# Designing a small binder against an actinomycete MMS19 protein

Our target is a protein from Actinomycetes annotated as MMS19 nucleotide excision repair protein, and we may be looking at just one of its domains.

Here is the target: MDRHKWTDLGEGGIALSERIMEFISARDPDRVRELFFLIEEAVVPVNGPMRVGAEAVSACLVQGLLSATPSSRREILYLLFQLAGGVVDTPDSNLVHGVRRELELGFPIYGQIAEVGTSDERLQCIDLLSLCARFNKPCLDRATSLMRRIAEVGDREASTVSVELEDLRRDGYIP

And here is our starting minibinder, 72 residues long: DLLEIVADQVFEYAIDFGFSKWQASKFHRLFEFEVEKRLNSDDGDDSEDDRIEVIWEIYLEIEELIAEFKKQ

The site is mostly helical. At one end, the target's Phe81, Gly85 and Asp89 lie near the acidic Glu164 and Asp167. The middle is aromatic, with Phe36, Phe37 and Tyr78 bordered by Glu40 and Glu75, and Arg33 marks the other end. A loop alongside presents Val46 and Asn47.

The binder lays its second helix across this surface. Every structure and outcome you will see comes from computation, with no affinity measured. Each trial edits the best design so far, which we call the reference.

## The aromatic middle and its borders

In the first trial, we change Arg29 to Ile, in the binder's second helix. The arginine lies against the target's Phe36, Phe37 and Tyr78 and forms a salt bridge with Glu75, though it also comes near the positive Arg74. Computed binding goes down, and the model no longer places the binder with confidence. A short, branched hydrocarbon probably cannot replace a side chain that both spans the rings and reaches a polar partner.

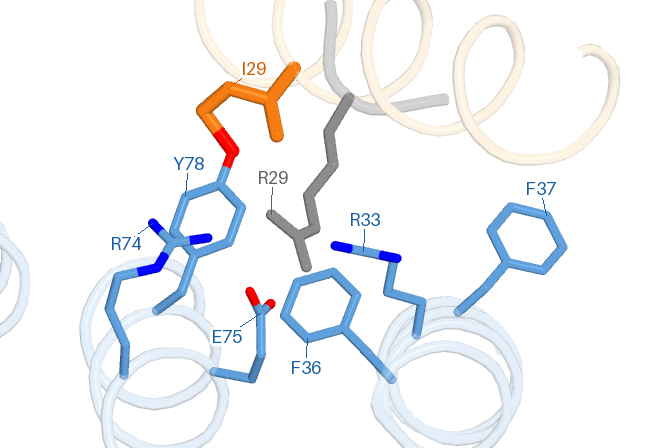
Binder Arg29 to Ile beside target Phe36, Phe37, Glu75 and Tyr78, with the old side chain in gray, the new one in orange and target residues in blue. Only one of the repeated predictions is pictured each time, with dashes for its possible hydrogen bonds; the text goes by what most predictions agree on, which may be fewer bonds.

Our second trial combines Lys21 to Glu, Leu30 to Tyr, Phe33 to Leu and Phe69 to Asp. On the target, the lysine pairs with Asp167, the leucine grazes Phe37, and the binder's Phe33 covers Arg33, Glu34 and Phe37. Phe69, in the binder's third helix, rests on the target's Val46 and Asn47. The variant scores below the reference, with no reliable pose. Putting an acid opposite an aspartate is one plausible cause, but we cannot separate the edits.

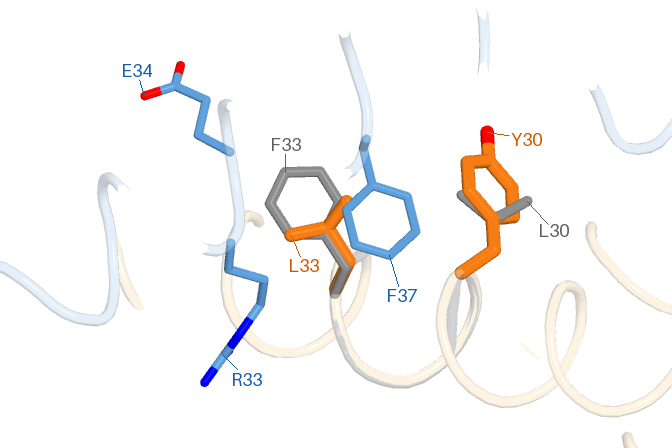
Binder Phe33 to Leu and Leu30 to Tyr near target Arg33, Glu34 and Phe37, with the variant laid onto the earlier pose.

Next come Arg29 to Glu and Leu30 to Ile, replacing the binder's bridge to target Glu75 and its light touch on Phe37. The predicted loss is large, and the placement is uncertain. The new glutamate would face another acid, so repulsion is a reasonable suspect.

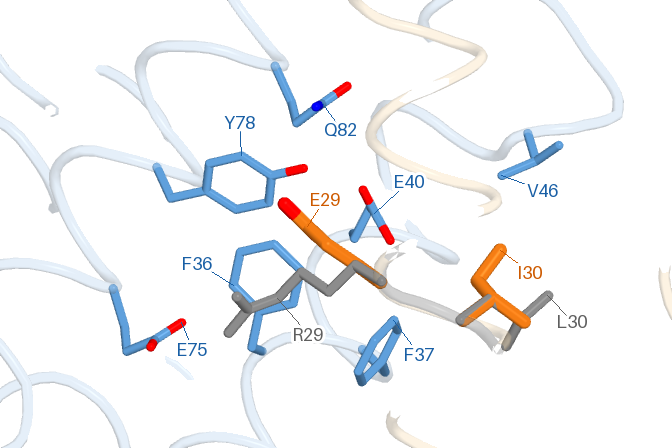
Binder Arg29 to Glu and Leu30 to Ile near target Phe37, Glu75 and Tyr78, superimposed on the earlier pose.

Now take the binder's Lys26 to Ala. This lysine runs along the target's Glu40, Val46 and Gln82 and hydrogen-bonds to the backbone of Val44. Computed binding is essentially unchanged, so we keep the reference. Alanine touches only Val46, and the binder's Phe69 loses its contact with that valine. Apparently the lysine adds little overall, despite its reach.

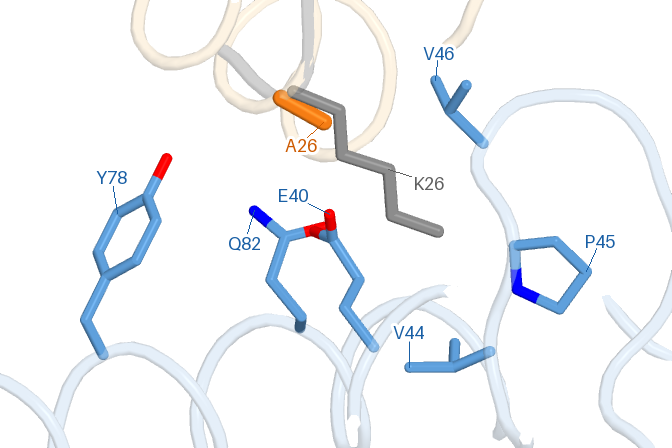
Binder Lys26 to Ala among target Glu40, Val44, Val46 and Gln82.

## Around the target's Gly85 and Asp89

The fifth trial is Trp22 to His, near the beginning of the binder's second helix. Tryptophan covers the target's Phe81, Gly85, Val88, Asp89 and Leu131. It hydrogen-bonds to Asp89 and the Gly85 backbone, while its own backbone bonds to Gln82. This edit is expected to enhance affinity, and His22 enters the reference. Histidine keeps those hydrogen bonds and the packing on Phe81 and Gly85 but gives up the other packing, and the binder's Arg29 slips off target Phe37. A compact, polar ring may simply fit these hydrogen-bonding partners more comfortably.

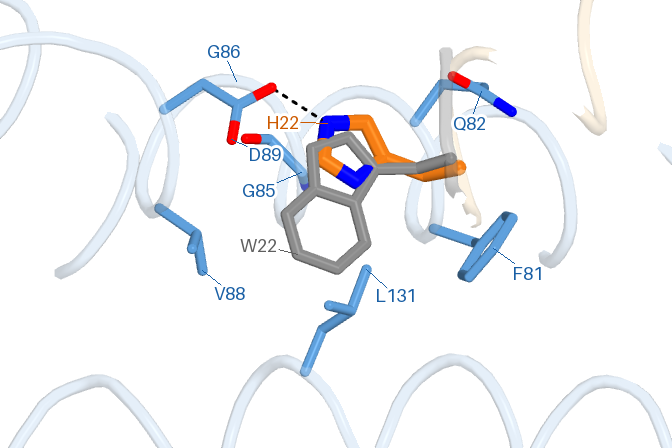
Binder Trp22 to His with target Phe81, Gln82, Gly85, Asp89 and Leu131.

On that background we try Lys21 to Arg, Gln23 to Phe, Ser25 to Asn and Phe69 to Met. The lysine now bridges the target's Glu164 and Asp167, the glutamine brushes Val46 and Asp89, the serine hydrogen-bonds to Tyr78, and the phenylalanine sits on the Val46 loop. Computed binding goes down sharply, leaving no trustworthy pose. A larger residue may crowd the serine's close approach to Tyr78, though any of the edits could contribute.

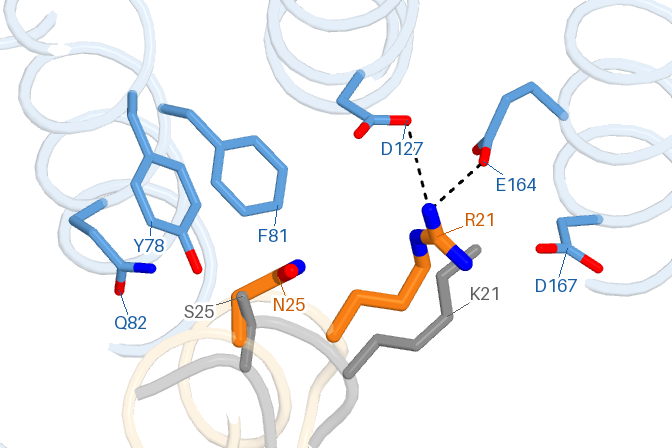
Binder Ser25 to Asn and Lys21 to Arg with target Tyr78, Glu164 and Asp167.

What about His22 to Phe? The binder's histidine lies on target Phe81 and Gly85, bonding to Asp89 and the glycine's backbone. We get a predicted loss and no dependable placement. Tryptophan and histidine both have a ring NH to donate and phenylalanine has none, which suggests that being aromatic is not enough here.

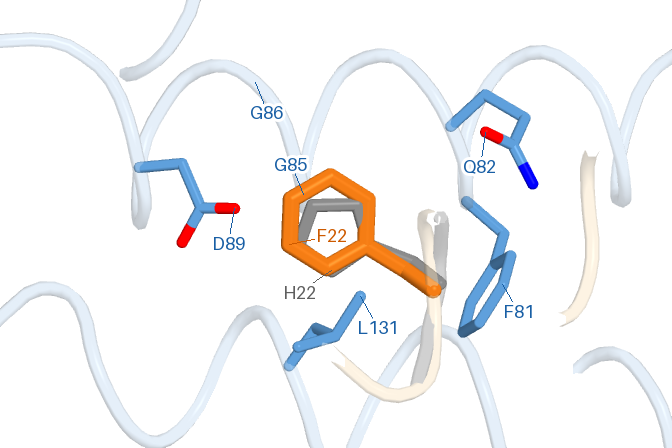
Binder His22 to Phe beside target Phe81, Gly85 and Asp89.

## The Val46 loop and the Phe37 surface

The eighth trial brings Phe27 to Lys, Phe33 to Leu, Glu36 to Gln and Phe69 to Leu. The binder's Phe27 and Phe69 both lean on target Val46, its Phe33 covers target Arg33 and Phe37, and its Glu36 pairs with that arginine. This design scores below the reference.

The binder shifts. Its Lys27 and Leu69 find no lasting partner, Leu33 just reaches target Glu41, and Gln36 settles on Phe37. Further along, binder Lys21 trades target Asp167 for Asp127, and His22 picks up Leu131, but the backbone bonds from binder His22 and Ser25 to target Gln82 and Tyr78 disappear. Removing several rings and a salt bridge together probably lets the helix slide.

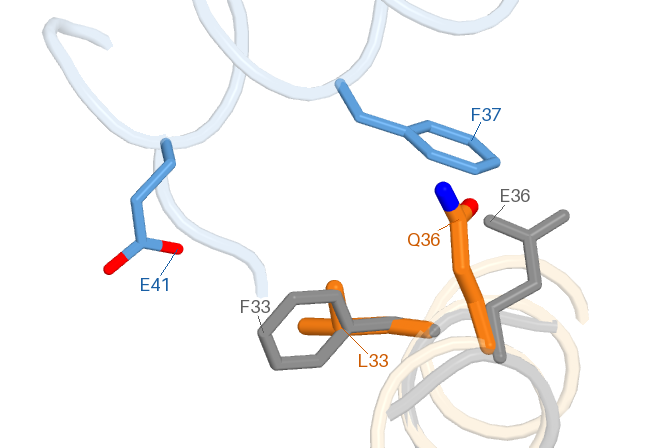
Binder Phe33 to Leu and Glu36 to Gln near target Phe37 and Glu41, with the old binder laid onto the new pose.

Then we have a single edit, Gln23 to Met, at a binder residue that only skims the target's Val46 and Asp89. It is expected to reduce affinity greatly, and the pose becomes uncertain. Such slight contacts do not explain so large an effect.

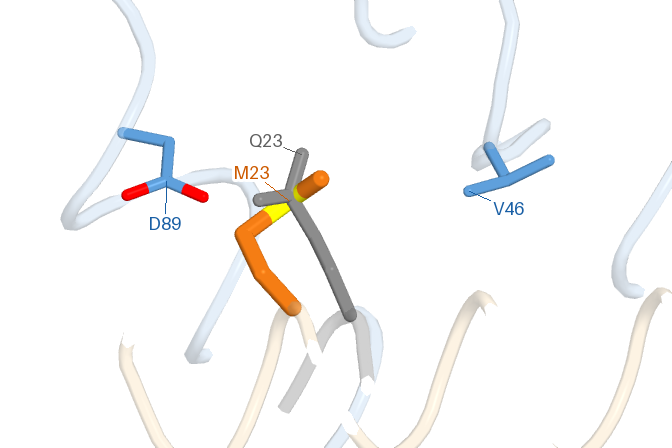
Binder Gln23 to Met near target Val46 and Asp89.

Our tenth trial joins Ser20 to Thr, Lys26 to Met, Arg29 to Ile and Leu30 to Ile. The serine, in the loop before the binder's second helix, lightly touches target Asp89. The lysine lies along target Glu40, Val46 and Gln82, the arginine meets Phe36, Tyr78 and Glu75, and the leucine meets Phe37. Computed binding goes down.

Binder Thr20 and Ile30 touch what their predecessors did, Met26 spreads onto target Phe36 and Phe37, and His22 adds a hydrogen bond to Gln82. Binder Ile29 contacts target Phe37 and Tyr78, but the Glu75 bridge is gone, as is the bond from position 26 to target Val44. The extra hydrophobic contact seems not to repay those losses, in keeping with our first trial.

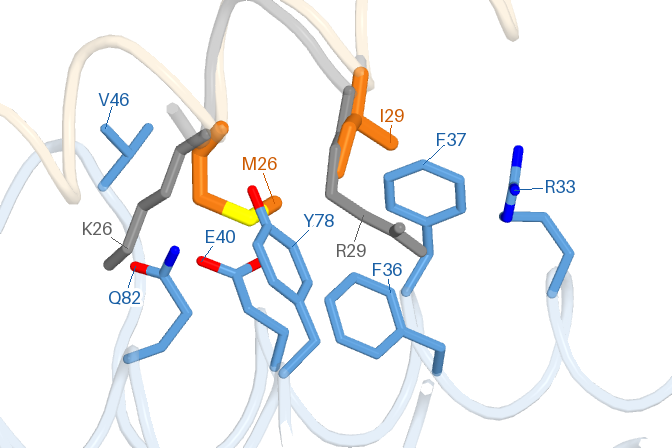
Binder Lys26 to Met and Arg29 to Ile among target Phe36, Phe37, Glu40 and Tyr78.

Now consider Lys26 to Tyr together with Phe33 to Tyr. The binder's lysine still runs from target Glu40 toward the Val46 loop, and its phenylalanine covers target Arg33 and Phe37. Here we see a predicted gain, and both tyrosines are carried forward.

Binder Tyr26 lies against the target's Phe37, Glu40 and Val46, with a backbone hydrogen bond to Tyr78. Binder Tyr33 keeps the old contacts and adds target Glu34. Elsewhere, binder Ser20 bonds to target Asp89, and His22 to Gln82. Tyrosine plausibly suits a hydrophobic patch with a charged rim, although we cannot divide the credit between the edits.

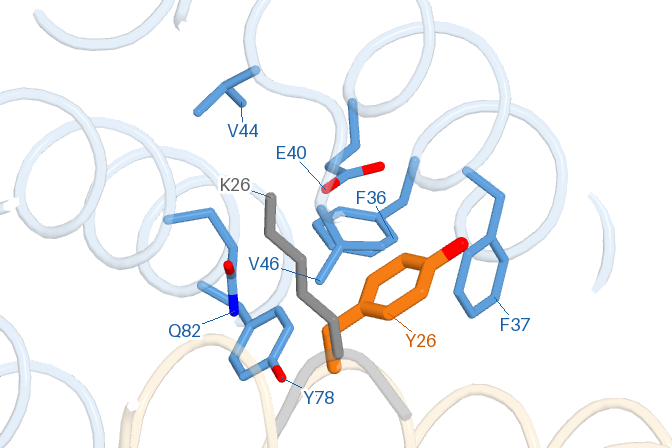
Binder Lys26 to Tyr with target Phe37, Glu40, Val46 and Tyr78.

From this reference we make Phe27 to Val and Glu36 to Trp, replacing the binder's ring on target Val46 and its salt bridge with Arg33. The variant scores about level, and the reference stays. Val27 has no steady contact, while Trp36 lies on the target's Asp30 and Arg33. Binder Tyr26 gains packing on target Phe36 and a hydrogen bond to Glu40, but binder Ser20 and Gln72 lose their bonds to target Asp89 and Asn47. These changes may roughly cancel.

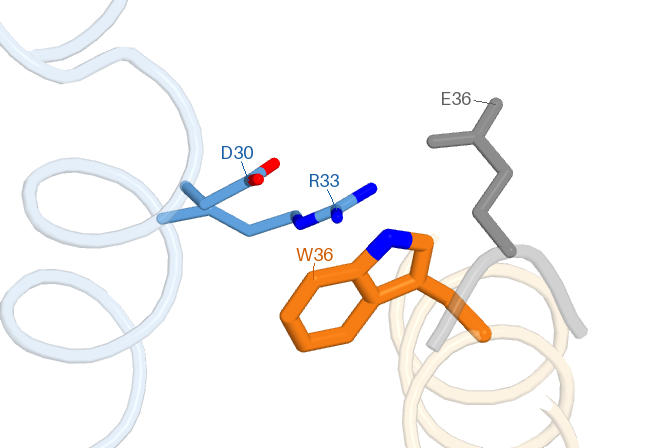
Binder Glu36 to Trp beside target Asp30 and Arg33.

## The acidic end of the site

The thirteenth trial pairs Phe19 to Asn with Lys21 to Val. The phenylalanine, in the binder's loop, hardly reaches target Val46, while the lysine bridges Glu164 and Asp167. The design scores far below the reference and has no reliable placement. Valine cannot form those salt bridges, and losing the phenylalanine might also unsettle the binder's own fold.

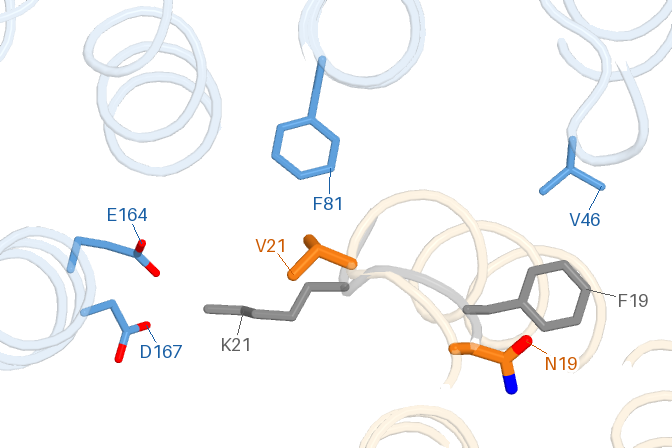
Binder Lys21 to Val and Phe19 to Asn with target Val46, Glu164 and Asp167.

Next are Ser20 to Ala, His22 to Asp, Ser25 to Ala and Phe69 to Tyr. On the target, the first serine bonds to Asp89, the histidine to Gln82, Gly85 and Asp89, and the second serine to Tyr78, while the phenylalanine rests on the loop. The predicted loss is large, with no convincing pose. Likely causes are the missing hydrogen-bond donors and an acid placed beside target Asp89.

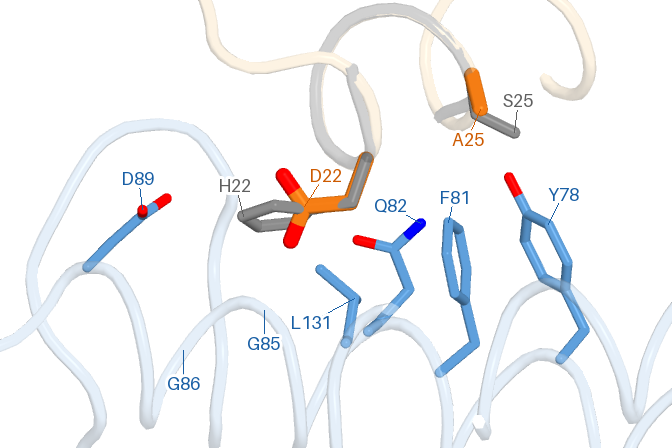
Binder His22 to Asp and Ser25 to Ala near target Tyr78, Gln82, Gly85 and Asp89, overlaid on the earlier pose.

## From the aromatic middle toward the target's Arg33

The fifteenth trial combines Arg29 to Tyr, Leu30 to Tyr, Asn40 to Lys and Ile58 to Thr. The arginine spans the target's Phe36, Phe37 and Tyr78, pairing with Glu75 close to Arg74, and the leucine touches Phe37. Neither Asn40, in the binder's second helix, nor Ile58, in its third, has a steady target contact. Computed binding goes up, and the reference takes all four edits.

Binder Tyr29 covers the same rings, adds target Arg33 and hydrogen-bonds to Glu75. It may do the arginine's job without bringing positive charge near target Arg74. Binder Tyr30 stays on target Phe37, Lys40 forms a salt bridge with Asp30 despite the nearby Arg33, and Thr58 stays out of contact. The predicted gain belongs to the group as a whole.

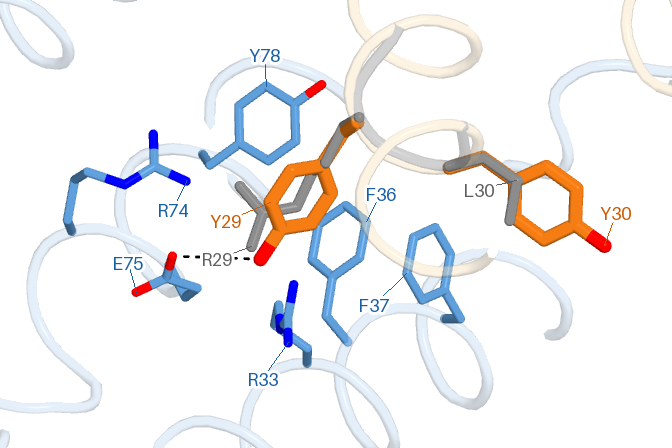
Binder Arg29 to Tyr and Leu30 to Tyr with target Phe36, Phe37, Glu75 and Tyr78.

Now we try Tyr26 to Lys, Tyr29 to Glu, Glu36 to Gln and Lys40 to Asp. These binder tyrosines cover the target's aromatic middle, while the glutamate and lysine pair with target Arg33 and Asp30, respectively. The combination is expected to reduce affinity substantially, and the model cannot settle on a pose. Ring packing is removed and new acids would face the target's Glu75 and Asp30, which probably explains much of it.

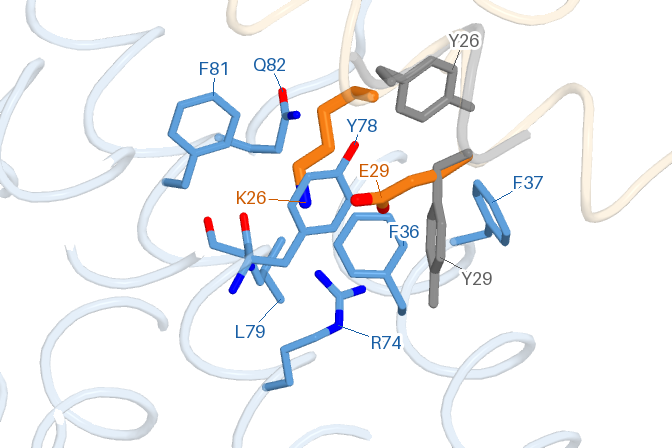
Binder Tyr29 to Glu and Tyr26 to Lys near target Phe36, Phe37 and Tyr78, placed on the earlier pose.

## What this target wants

The best design comes from the fifteenth trial. It carries His22, Tyr26, Tyr29, Tyr30, Tyr33, Lys40 and Thr58, and it scores far above the start, with a confidently predicted interface.

Here is its sequence: DLLEIVADQVFEYAIDFGFSKHQASYFHYYFEYEVEKRLKSDDGDDSEDDRIEVIWETYLEIEELIAEFKKQ

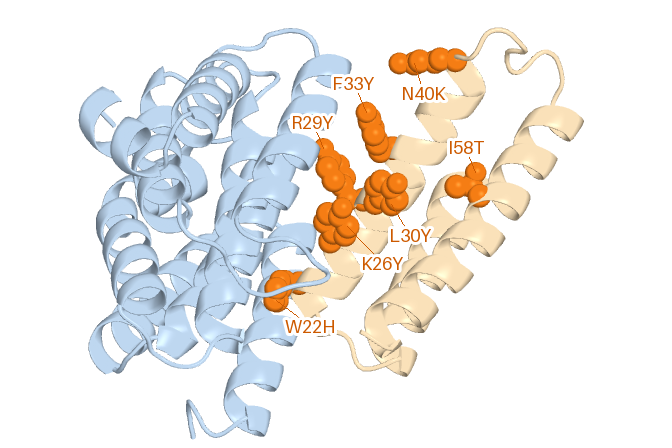
The final complex, with the target in pale blue, the binder in pale orange and side chains that differ from the start as orange spheres.

The predictions favor a helix with hydrogen bonds at one end and aromatic packing through the middle. Binder position 22 does best with a compact ring that donates a hydrogen bond toward target Gly85 and Asp89. Around it, the favored designs keep Ser20 for target Asp89, Lys21 for Glu164 and Asp167, Ser25 for Tyr78, and Gln23 for reasons the contacts leave unclear.

In the middle, they favor tyrosines at binder positions 26, 29, 30 and 33 around the target's Phe37, though these arrive in groups. Position 29 appears to need both broad packing and a polar tip for target Glu75. Binder Phe27 and Phe69 cover the target's Val46 loop, and Glu36 and Lys40 complement its Arg33 and Asp30, although Phe27 and Glu36 can be exchanged together with little predicted effect.

The predictions argue against acids at binder positions 21, 22 and 29, which face acidic target residues, though each is tested only alongside other edits. They also argue against purely hydrophobic replacements at 22, 23 and 29, and against stripping several aromatic contacts at once.